The binder covers a patch of MinC, a septum site-determining protein from Helicobacter bizzozeronii, where several strands and their loops present hydrophobic side chains bordered by charged ones. The starting design is an 87-residue minibinder that lays its fourth helix across this surface.

Target sequence: MSRIGKRVINIPNGVQIFERNIRSGEEIDSAFSLVFLGNINHGAKIYSDQNISIYGRCEGIIICMGVCMIIRNVHSSHIAFQGVVLDPTQLARINENTKLKLITKNDDMITIKDIL

Starting binder: MTTREVIRTLSPEQKQEAQRRFGRAFREYLRRTGGRVVLPFPFDFDDLDRLHDQMEELARSPEVSEEDKREIKRLFLRAVMKVWADQ

Predicted complex (target, then binder):
Amino acid sequence: MSRIGKRVINIPNGVQIFERNIRSGEEIDSAFSLVFLGNINHGAKIYSDQNISIYGRCEGIIICMGVCMIIRNVHSSHIAFQGVVLDPTQLARINENTKLKLITKNDDMITIKDIL
Amino acid sequence: MTTREVIRTLSPEQKQEAQRRFGRAFREYLRRTGGRVVLPFPFDFDDLDRLHDQMEELARSPEVSEEDKREIKRLFLRAVMKVWADQ
């Protein structure tokens, strides 16, 4: 049970792991980091207060407020990280290859780095 | 698109919804924290563009803890992005 107290709002440290595809029309809104081992289908909407990692094909809307995002390939123009929507150049960079990409924000700039 | 640019894409009705969402979320946050947060200025819950400017002012307010700054900004961004995603 998350702690809602008079002193400090606790930031959740848990991780939710989805070992399935996310269906069109499914909406996930979580306070925890999310890990998607399957595909996120078109029409799905994913929001997290924390990190989002997507190992499958992403065709859905992603809104991540965490410190990083991990994405392999994305076929959606609606990818937002820390309040910034990724532009076509950034999306093309993510789709440059089939490697996983680490997405962070340094000095108010989105950084996309291949992970190996 | 920056957050400011995202806000500019919203209709007046969408802006009003984002304002209501943030207002509700912020009041709940104050209740949960027992009034610990003391703002250096009142938020303008009827003007989303001004609220965005106020987030920048909040970030520079020494009276507010870094944790509260992050959480309040998150509540604001959530409100904007949830409305944006419904377009």

The binder's L77, M81 and W84 rest on a stretch made of the target's I63, M65, H78, A80, G83 and V85. Around it, binder residues R74, R78, K82 and D86 form salt bridges, while the N-terminus runs beside the target's G83 and V85.

Every structure here is computed, and every verdict on binding is drawn from those models, not from measurement. Each variant is compared with the baseline, the best design so far. Residues belong to the binder unless marked as the target's or MinC's.

## Positions 3 and 84

What does T3->L + W84->F do? T3 hydrogen-bonds to the backbone of MinC's G83, and W84 lies against MinC's I63, H78, A80 and V85.

Predicted affinity is far lower, and the model cannot place the binder reliably. Leucine has no hydroxyl and phenylalanine covers less surface than tryptophan, so either change could be responsible.

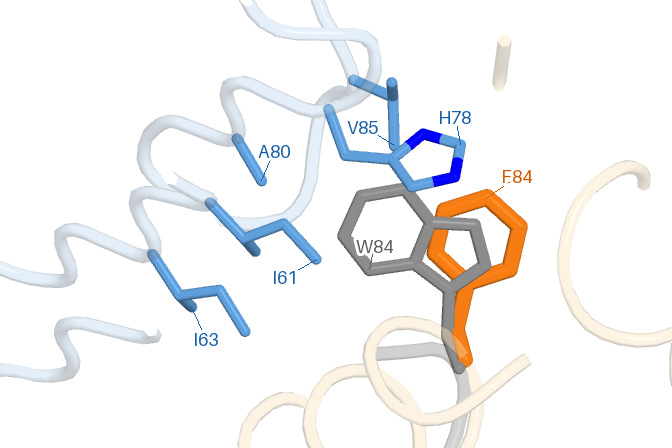
W84->F beside the target's I63, H78, A80 and V85, with the old side chain gray, the new one orange and target residues blue. Throughout, dashed lines are the polar contacts of just the one model drawn; the text goes by what most predictions agree on, which may be fewer bonds.

## Positions 71 and 82

E71 grazes the target's I9 and I11, and K82 forms a salt bridge with its D29. How does E71->Q + K82->Y fare?

It is inferior by the score. Q71 makes no lasting contact, and Y82 leans on the target's K45. R78, M81 and A85 gain contacts, but these may not make up for the lost charge pair.

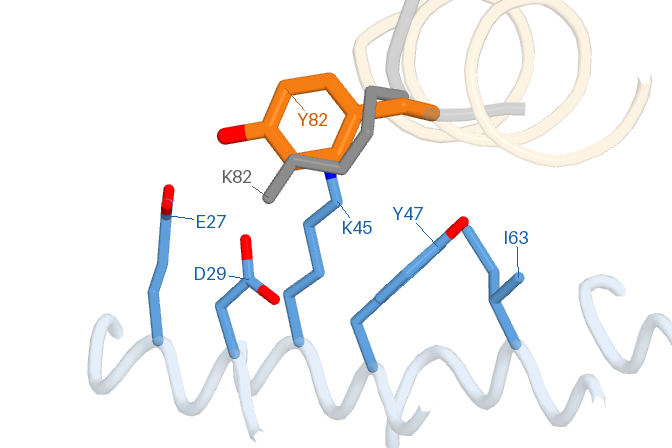
K82->Y with the target's D29, K45 and Y47.

## Positions 64 and 81

What about V64->A + M81->F? V64 sits in a loop clear of MinC, while M81, on helix 4, touches MinC's I63, M65 and G83.

Predicted affinity is higher, and this becomes the baseline. F81 meets the target's I63, A80 and G83, and T3 gains a backbone-to-backbone hydrogen bond with that glycine. A64 stays out of contact. A flat ring plausibly fits the surface left open by alanine and glycine, though this pair cannot separate the two mutations.

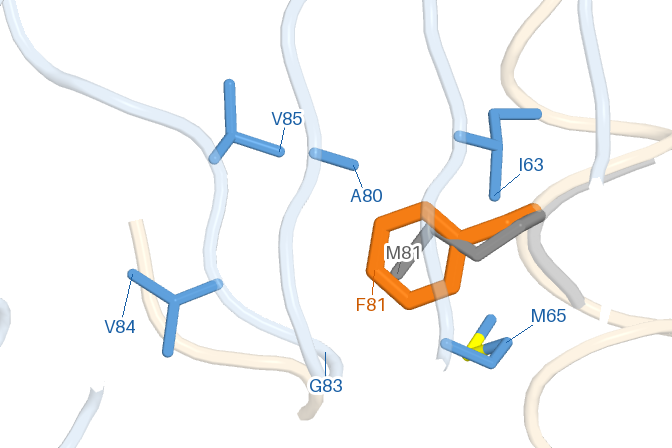
M81->F with the target's I63, M65, A80 and G83.

## Positions 3, 84 and 85

T3 now holds MinC's G83 by two hydrogen bonds, W84 keeps its hydrophobic seat, and A85 touches MinC's I61. What happens with T3->L + W84->F + A85->E?

The variant is far inferior by the score, with no dependable binding geometry. It repeats the earlier pair of mutations, so the glutamate need not be the cause, although a charge beside an isoleucine could be costly.

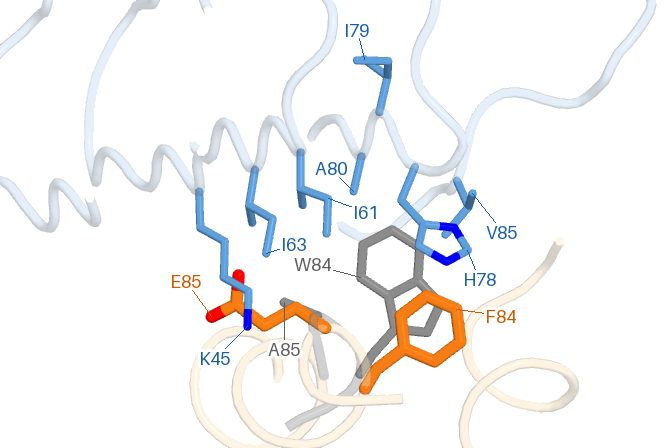
W84->F + A85->E near the target's K45, I61, I63 and H78.

## Positions 78, 84 and 86

How does the design take R78->Y + W84->L + D86->E? R78 pairs with the target's D29 and rests on its Y47, W84 covers the hydrophobic patch, and D86 pairs with the target's K45.

Predicted affinity falls sharply, and the binder's placement is again uncertain. T3 is intact this time, which points toward the loss of W84 as a shared problem, but the removal of R78's charge may also count.

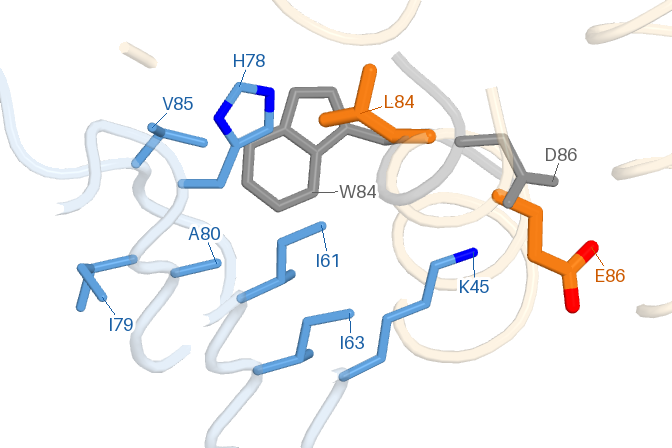
W84->L + D86->E, laid onto the earlier design's pose, near the target's K45, I63, H78 and V85.

## Positions 3, 31 and 36

T3 is bonded to MinC's G83, R31 has no regular partner on the target, and R36 brushes MinC's R7. Where does T3->I + R31->K + R36->L land?

It is inferior by the score. I3 only skims the target's G83, L36 lightly touches its K6 and R7, and K31 stays clear. Isoleucine keeps threonine's branching without its hydroxyl, so the missing hydrogen bonds are a likely cost.

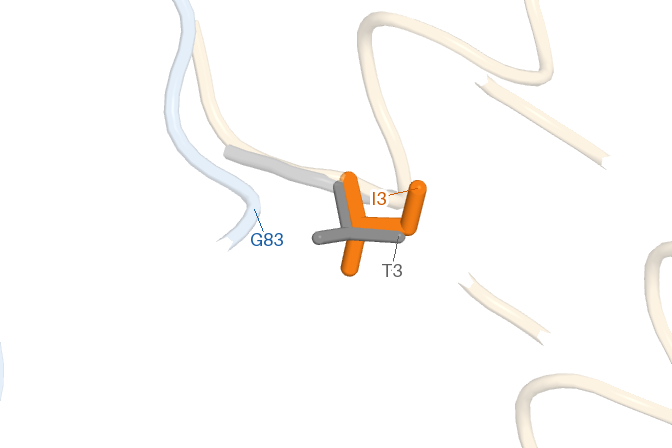
T3->I beside the target's G83.

## Positions 31, 36 and 81

What comes of R31->H + R36->W + F81->M? R31 is off the interface, R36 grazes the target's R7, and F81 covers its I63, A80 and G83.

Predicted affinity is much lower. H31 touches nothing on MinC, while W36 rests on MinC's R3 and uses its backbone to hydrogen-bond to that residue and MinC's R7. M81 trades the target's A80 for M65, and T3 loses its backbone-to-backbone bond. This reversal of the earlier gains suggests that the ring at 81 matters.

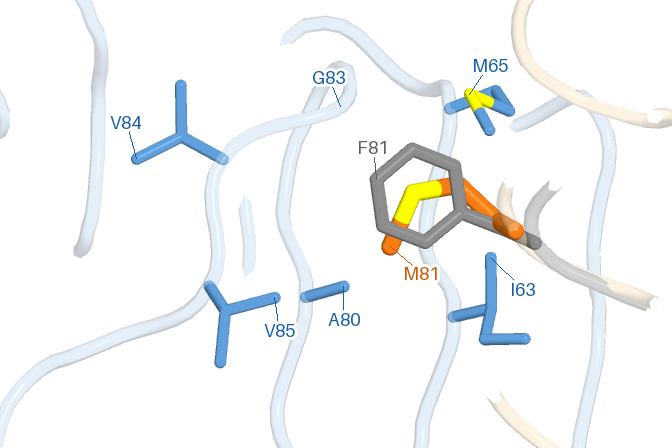
F81->M with the target's I63, M65, A80 and G83.

## Positions 2, 38 and 76

T2 just reaches MinC's G83, and neither V38 nor F76 keeps contact with the target. What does T2->N + V38->K + F76->Y change?

The variant is superior by the score and takes over as the baseline. The three positions engage MinC no more than before, although F81 now also reaches the target's M65. The contacts do not reveal which mutation helps, or how.

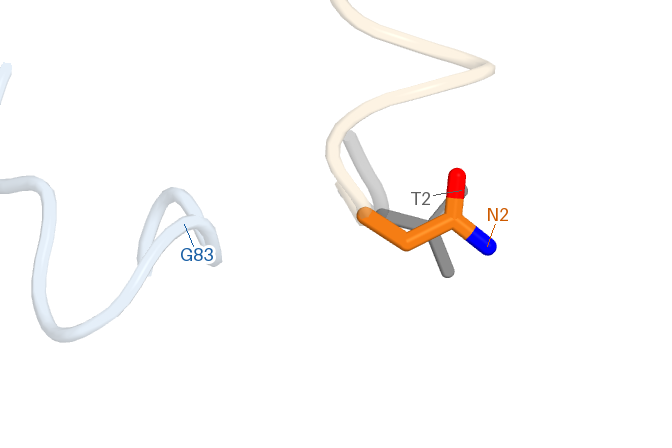
T2->N beside the target's G83.

## Positions 1, 67 and 81

How does M1->Y + E67->D + F81->Y compare? M1 lies against the target's V85 and shares a backbone hydrogen bond with it, E67 has no stable contact, and F81 spans the target's I63, M65, A80 and G83.

Predicted affinity is lower. Y1 and Y81 keep those contacts, D67 stays free, and Y81 adds a hydrogen bond to the backbone of MinC's G83. Burying a hydroxyl may cost more than that bond returns, but the contacts alone do not explain the drop.

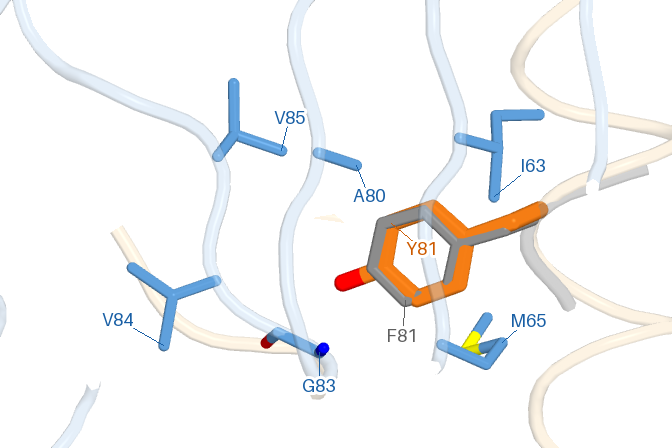
F81->Y with the target's I63, M65, A80 and G83.

## Position 49

The binder's D49, on helix 3, stands apart from MinC. Does D49->E make a difference?

Predicted affinity is essentially unchanged, and the baseline stays. E49 is also out of contact, and a slightly longer side chain with the same charge probably matters little there.

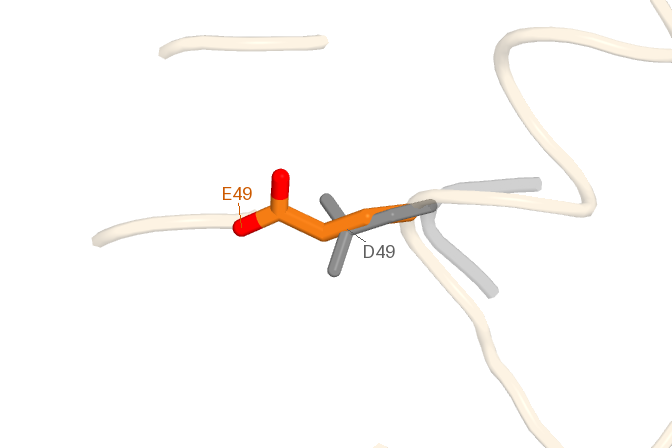
D49->E, with no target residue close enough to draw.

## Position 81

What does F81->I do alone, replacing the ring that lies on MinC's I63, M65, A80 and G83?

It is inferior by the score. I81 no longer reaches the target's A80, W84 loses the target's I63 and A80, and T3 loses its backbone-to-backbone bond. Hydrophobicity alone seems insufficient: phenylalanine's shape apparently helps seat the neighbouring contacts too.

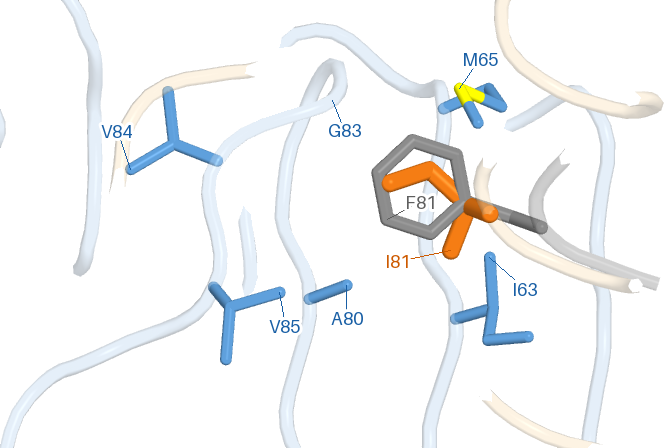
F81->I with the target's I63, M65, A80 and G83.

## Positions 67, 81 and 85

E67 is unengaged, F81 sits on its hydrophobic patch, and A85 grazes the target's K45, I61 and I63. What is the effect of E67->M + F81->Y + A85->S?

Predicted affinity drops. M67 finds no partner, Y81 again bonds to MinC's G83, and the backbone of S85 bonds to MinC's K45. Both variants with Y81 fall short despite added hydrogen bonds, hinting that its hydroxyl is unwelcome, though neither isolates it.

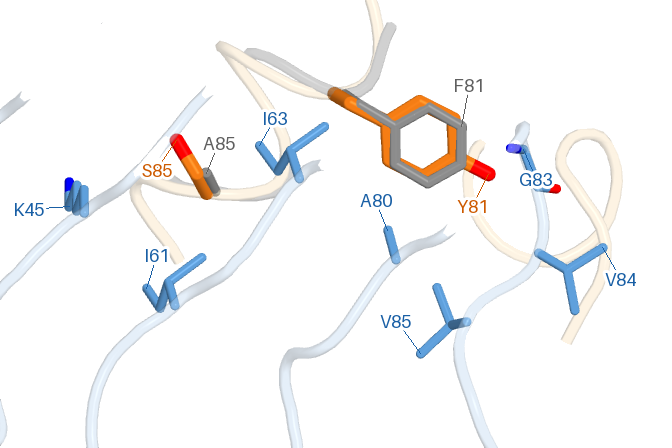
F81->Y + A85->S near the target's K45, I63, A80 and G83.

## Position 77

How does helix 4 respond to L77->P, where leucine touches the target's M65 and G83?

This variant is far inferior by the score. P77 retains only the contact with MinC's M65. Proline lacks the amide hydrogen that a helix needs, so it likely disturbs the segment carrying R78, F81 and W84.

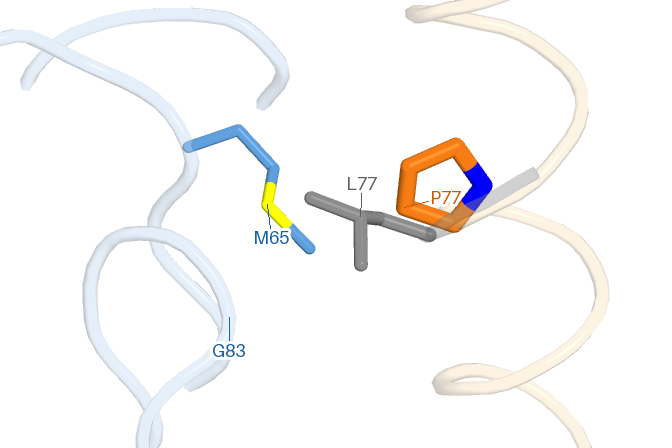
L77->P beside the target's M65 and G83.

## Position 33

T33, on helix 2, touches the target's I9 in the starting design but has no firm contact in the baseline. What does T33->Y bring?

Predicted affinity rises, making this the new baseline. Y33 lies against the target's R7, and D68 gains a salt bridge with the same arginine. The larger aromatic side chain probably spans a gap and steadies that arginine for pairing.

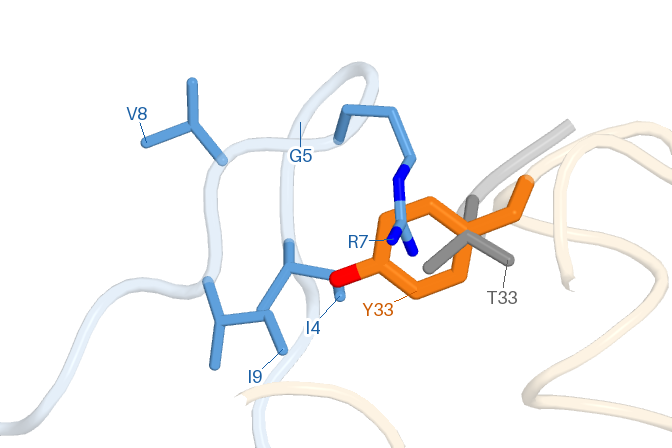
T33->Y with the target's R7, V8 and I9.

## Positions 36, 75 and 78

What follows from R36->M + L75->H + R78->N? R36 rests on MinC's R7, L75 is uninvolved, and R78 pairs with MinC's D29 while touching its Y47.

By the score, the result is inferior. M36 moves to the target's K6, and H75 stays uninvolved. N78 touches and hydrogen-bonds to the target's Y47, but a short, neutral amide cannot replace the salt bridge, which may explain the decline.

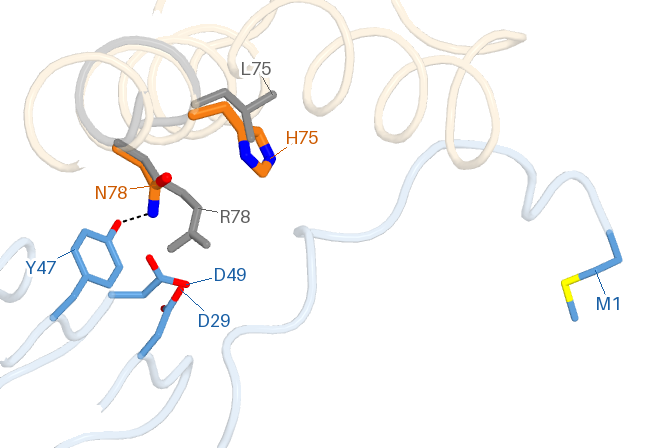
R78->N + L75->H near the target's D29, Y47 and D49.

## Positions 6 and 71

V6 brushes the target's V85, and E71 lies against its I9. How does V6->I + E71->R turn out?

Predicted affinity is far lower, and the binder shifts. I6 settles against MinC's V85 and R74 gains contacts, but R71 disengages, M1 loses its packing, and Y33 and D68 both let go of MinC's R7. Added bulk at 6 or a reversed charge near that arginine could each drive the movement.

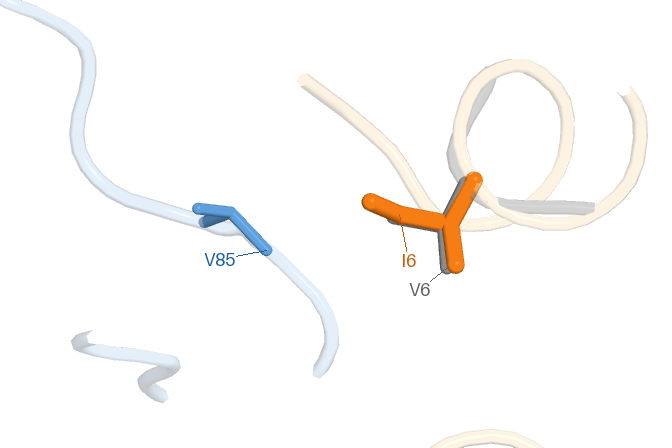
V6->I beside the target's V85.

## Positions 3 and 33

What happens with T3->K + Y33->F, given that T3 bonds to MinC's G83 and Y33 rests on MinC's R7?

The score marks it as far inferior. F33 keeps the arginine contact. K3 touches the target's G83 without the hydrogen bonds and brings a positive charge near the target's K105. That makes lysine the likelier culprit, though tyrosine's hydroxyl may matter too.

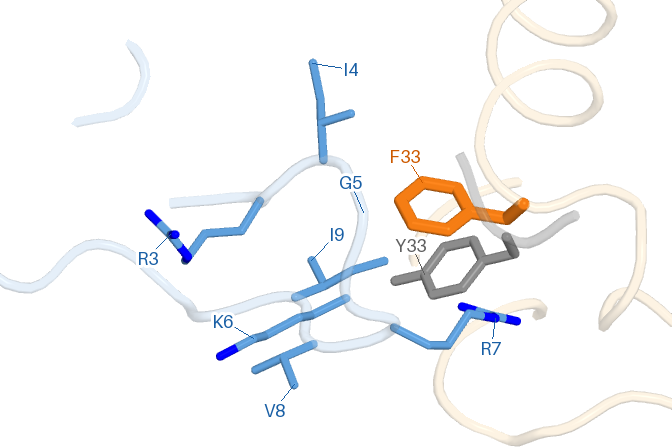
Y33->F with the target's R7, V8 and I9.

## Positions 31, 65 and 81

R31 and S65 have no settled contact with MinC, while F81 covers its I63, M65, A80 and G83. How does R31->Y + S65->E + F81->L perform?

Predicted affinity is much lower. Y31 stays clear, and E65 grazes the target's R3. L81 keeps only the target's I63 and A80, and although L77 picks up the target's G83, T3 loses its backbone-to-backbone bond. Like methionine and isoleucine, leucine seems a poor substitute for the ring.

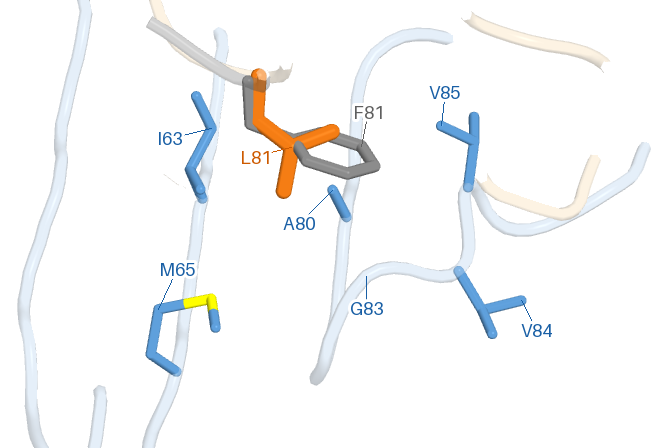
F81->L with the target's I63, M65, A80 and G83.

## Positions 33 and 86

What does Y33->S + D86->S do? Y33 lies on the target's R7, and D86 forms a salt bridge with its K45.

The variant is inferior by the score. S33 loses touch with MinC, and S86 only brushes the lysine. Serine offers neither the reach nor the charge, so both losses probably contribute.

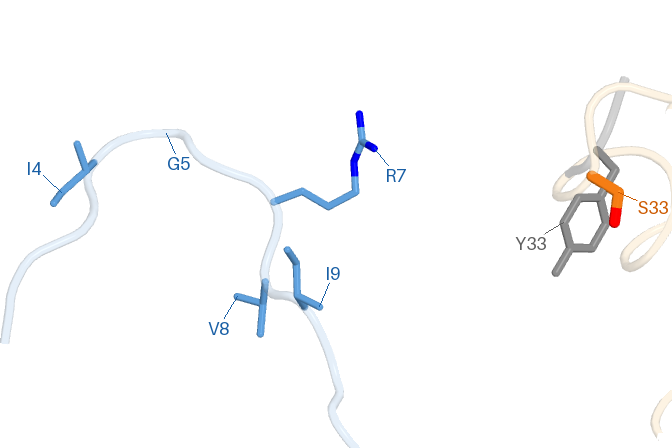
Y33->S with the target's R7, V8 and I9.

## The resulting design

The best design carries T2->N + T33->Y + V38->K + V64->A + F76->Y + M81->F. Its predicted affinity is far higher than that of the start, and its interface is modelled with confidence.

Final binder: MNTREVIRTLSPEQKQEAQRRFGRAFREYLRRYGGRVKLPFPFDFDDLDRLHDQMEELARSPEASEEDKREIKRLYLRAVFKVWADQ

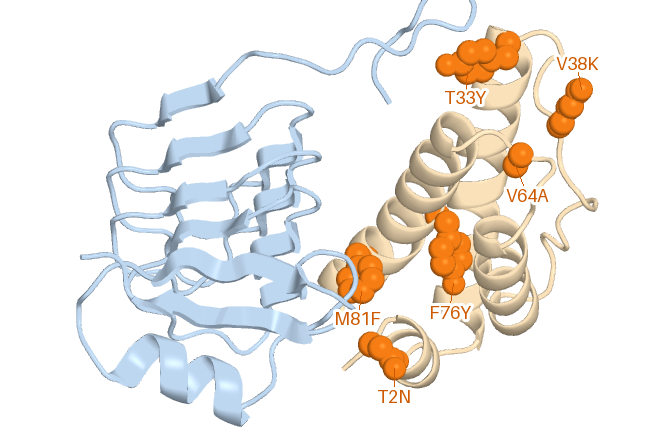
The whole final complex, with the target pale blue, the binder pale orange and the side chains that differ from the start as orange spheres.

## What MinC asks of a binder

The predictions favor an intact helix 4 with L77, F81 and W84 over the target's hydrophobic patch. Phenylalanine fares best among the residues tried at 81. Every variant lacking W84 loses a reliable pose, though each also carries other mutations.

At the edges, they favor threonine at 3, hydrogen-bonded to MinC's G83, and tyrosine at 33 against MinC's R7, which also pairs with D68. The preferred design keeps complementary charges too: R74 with the target's D49, R78 and K82 with its D29, and D86 with its K45.

The models argue against proline in helix 4 and an aliphatic side chain at 81. With less certainty, because the mutations come in groups, they also disfavor hydrophobic or positive residues at 3, tyrosine at 81, arginine at 71, and giving up a salt bridge for a neutral contact.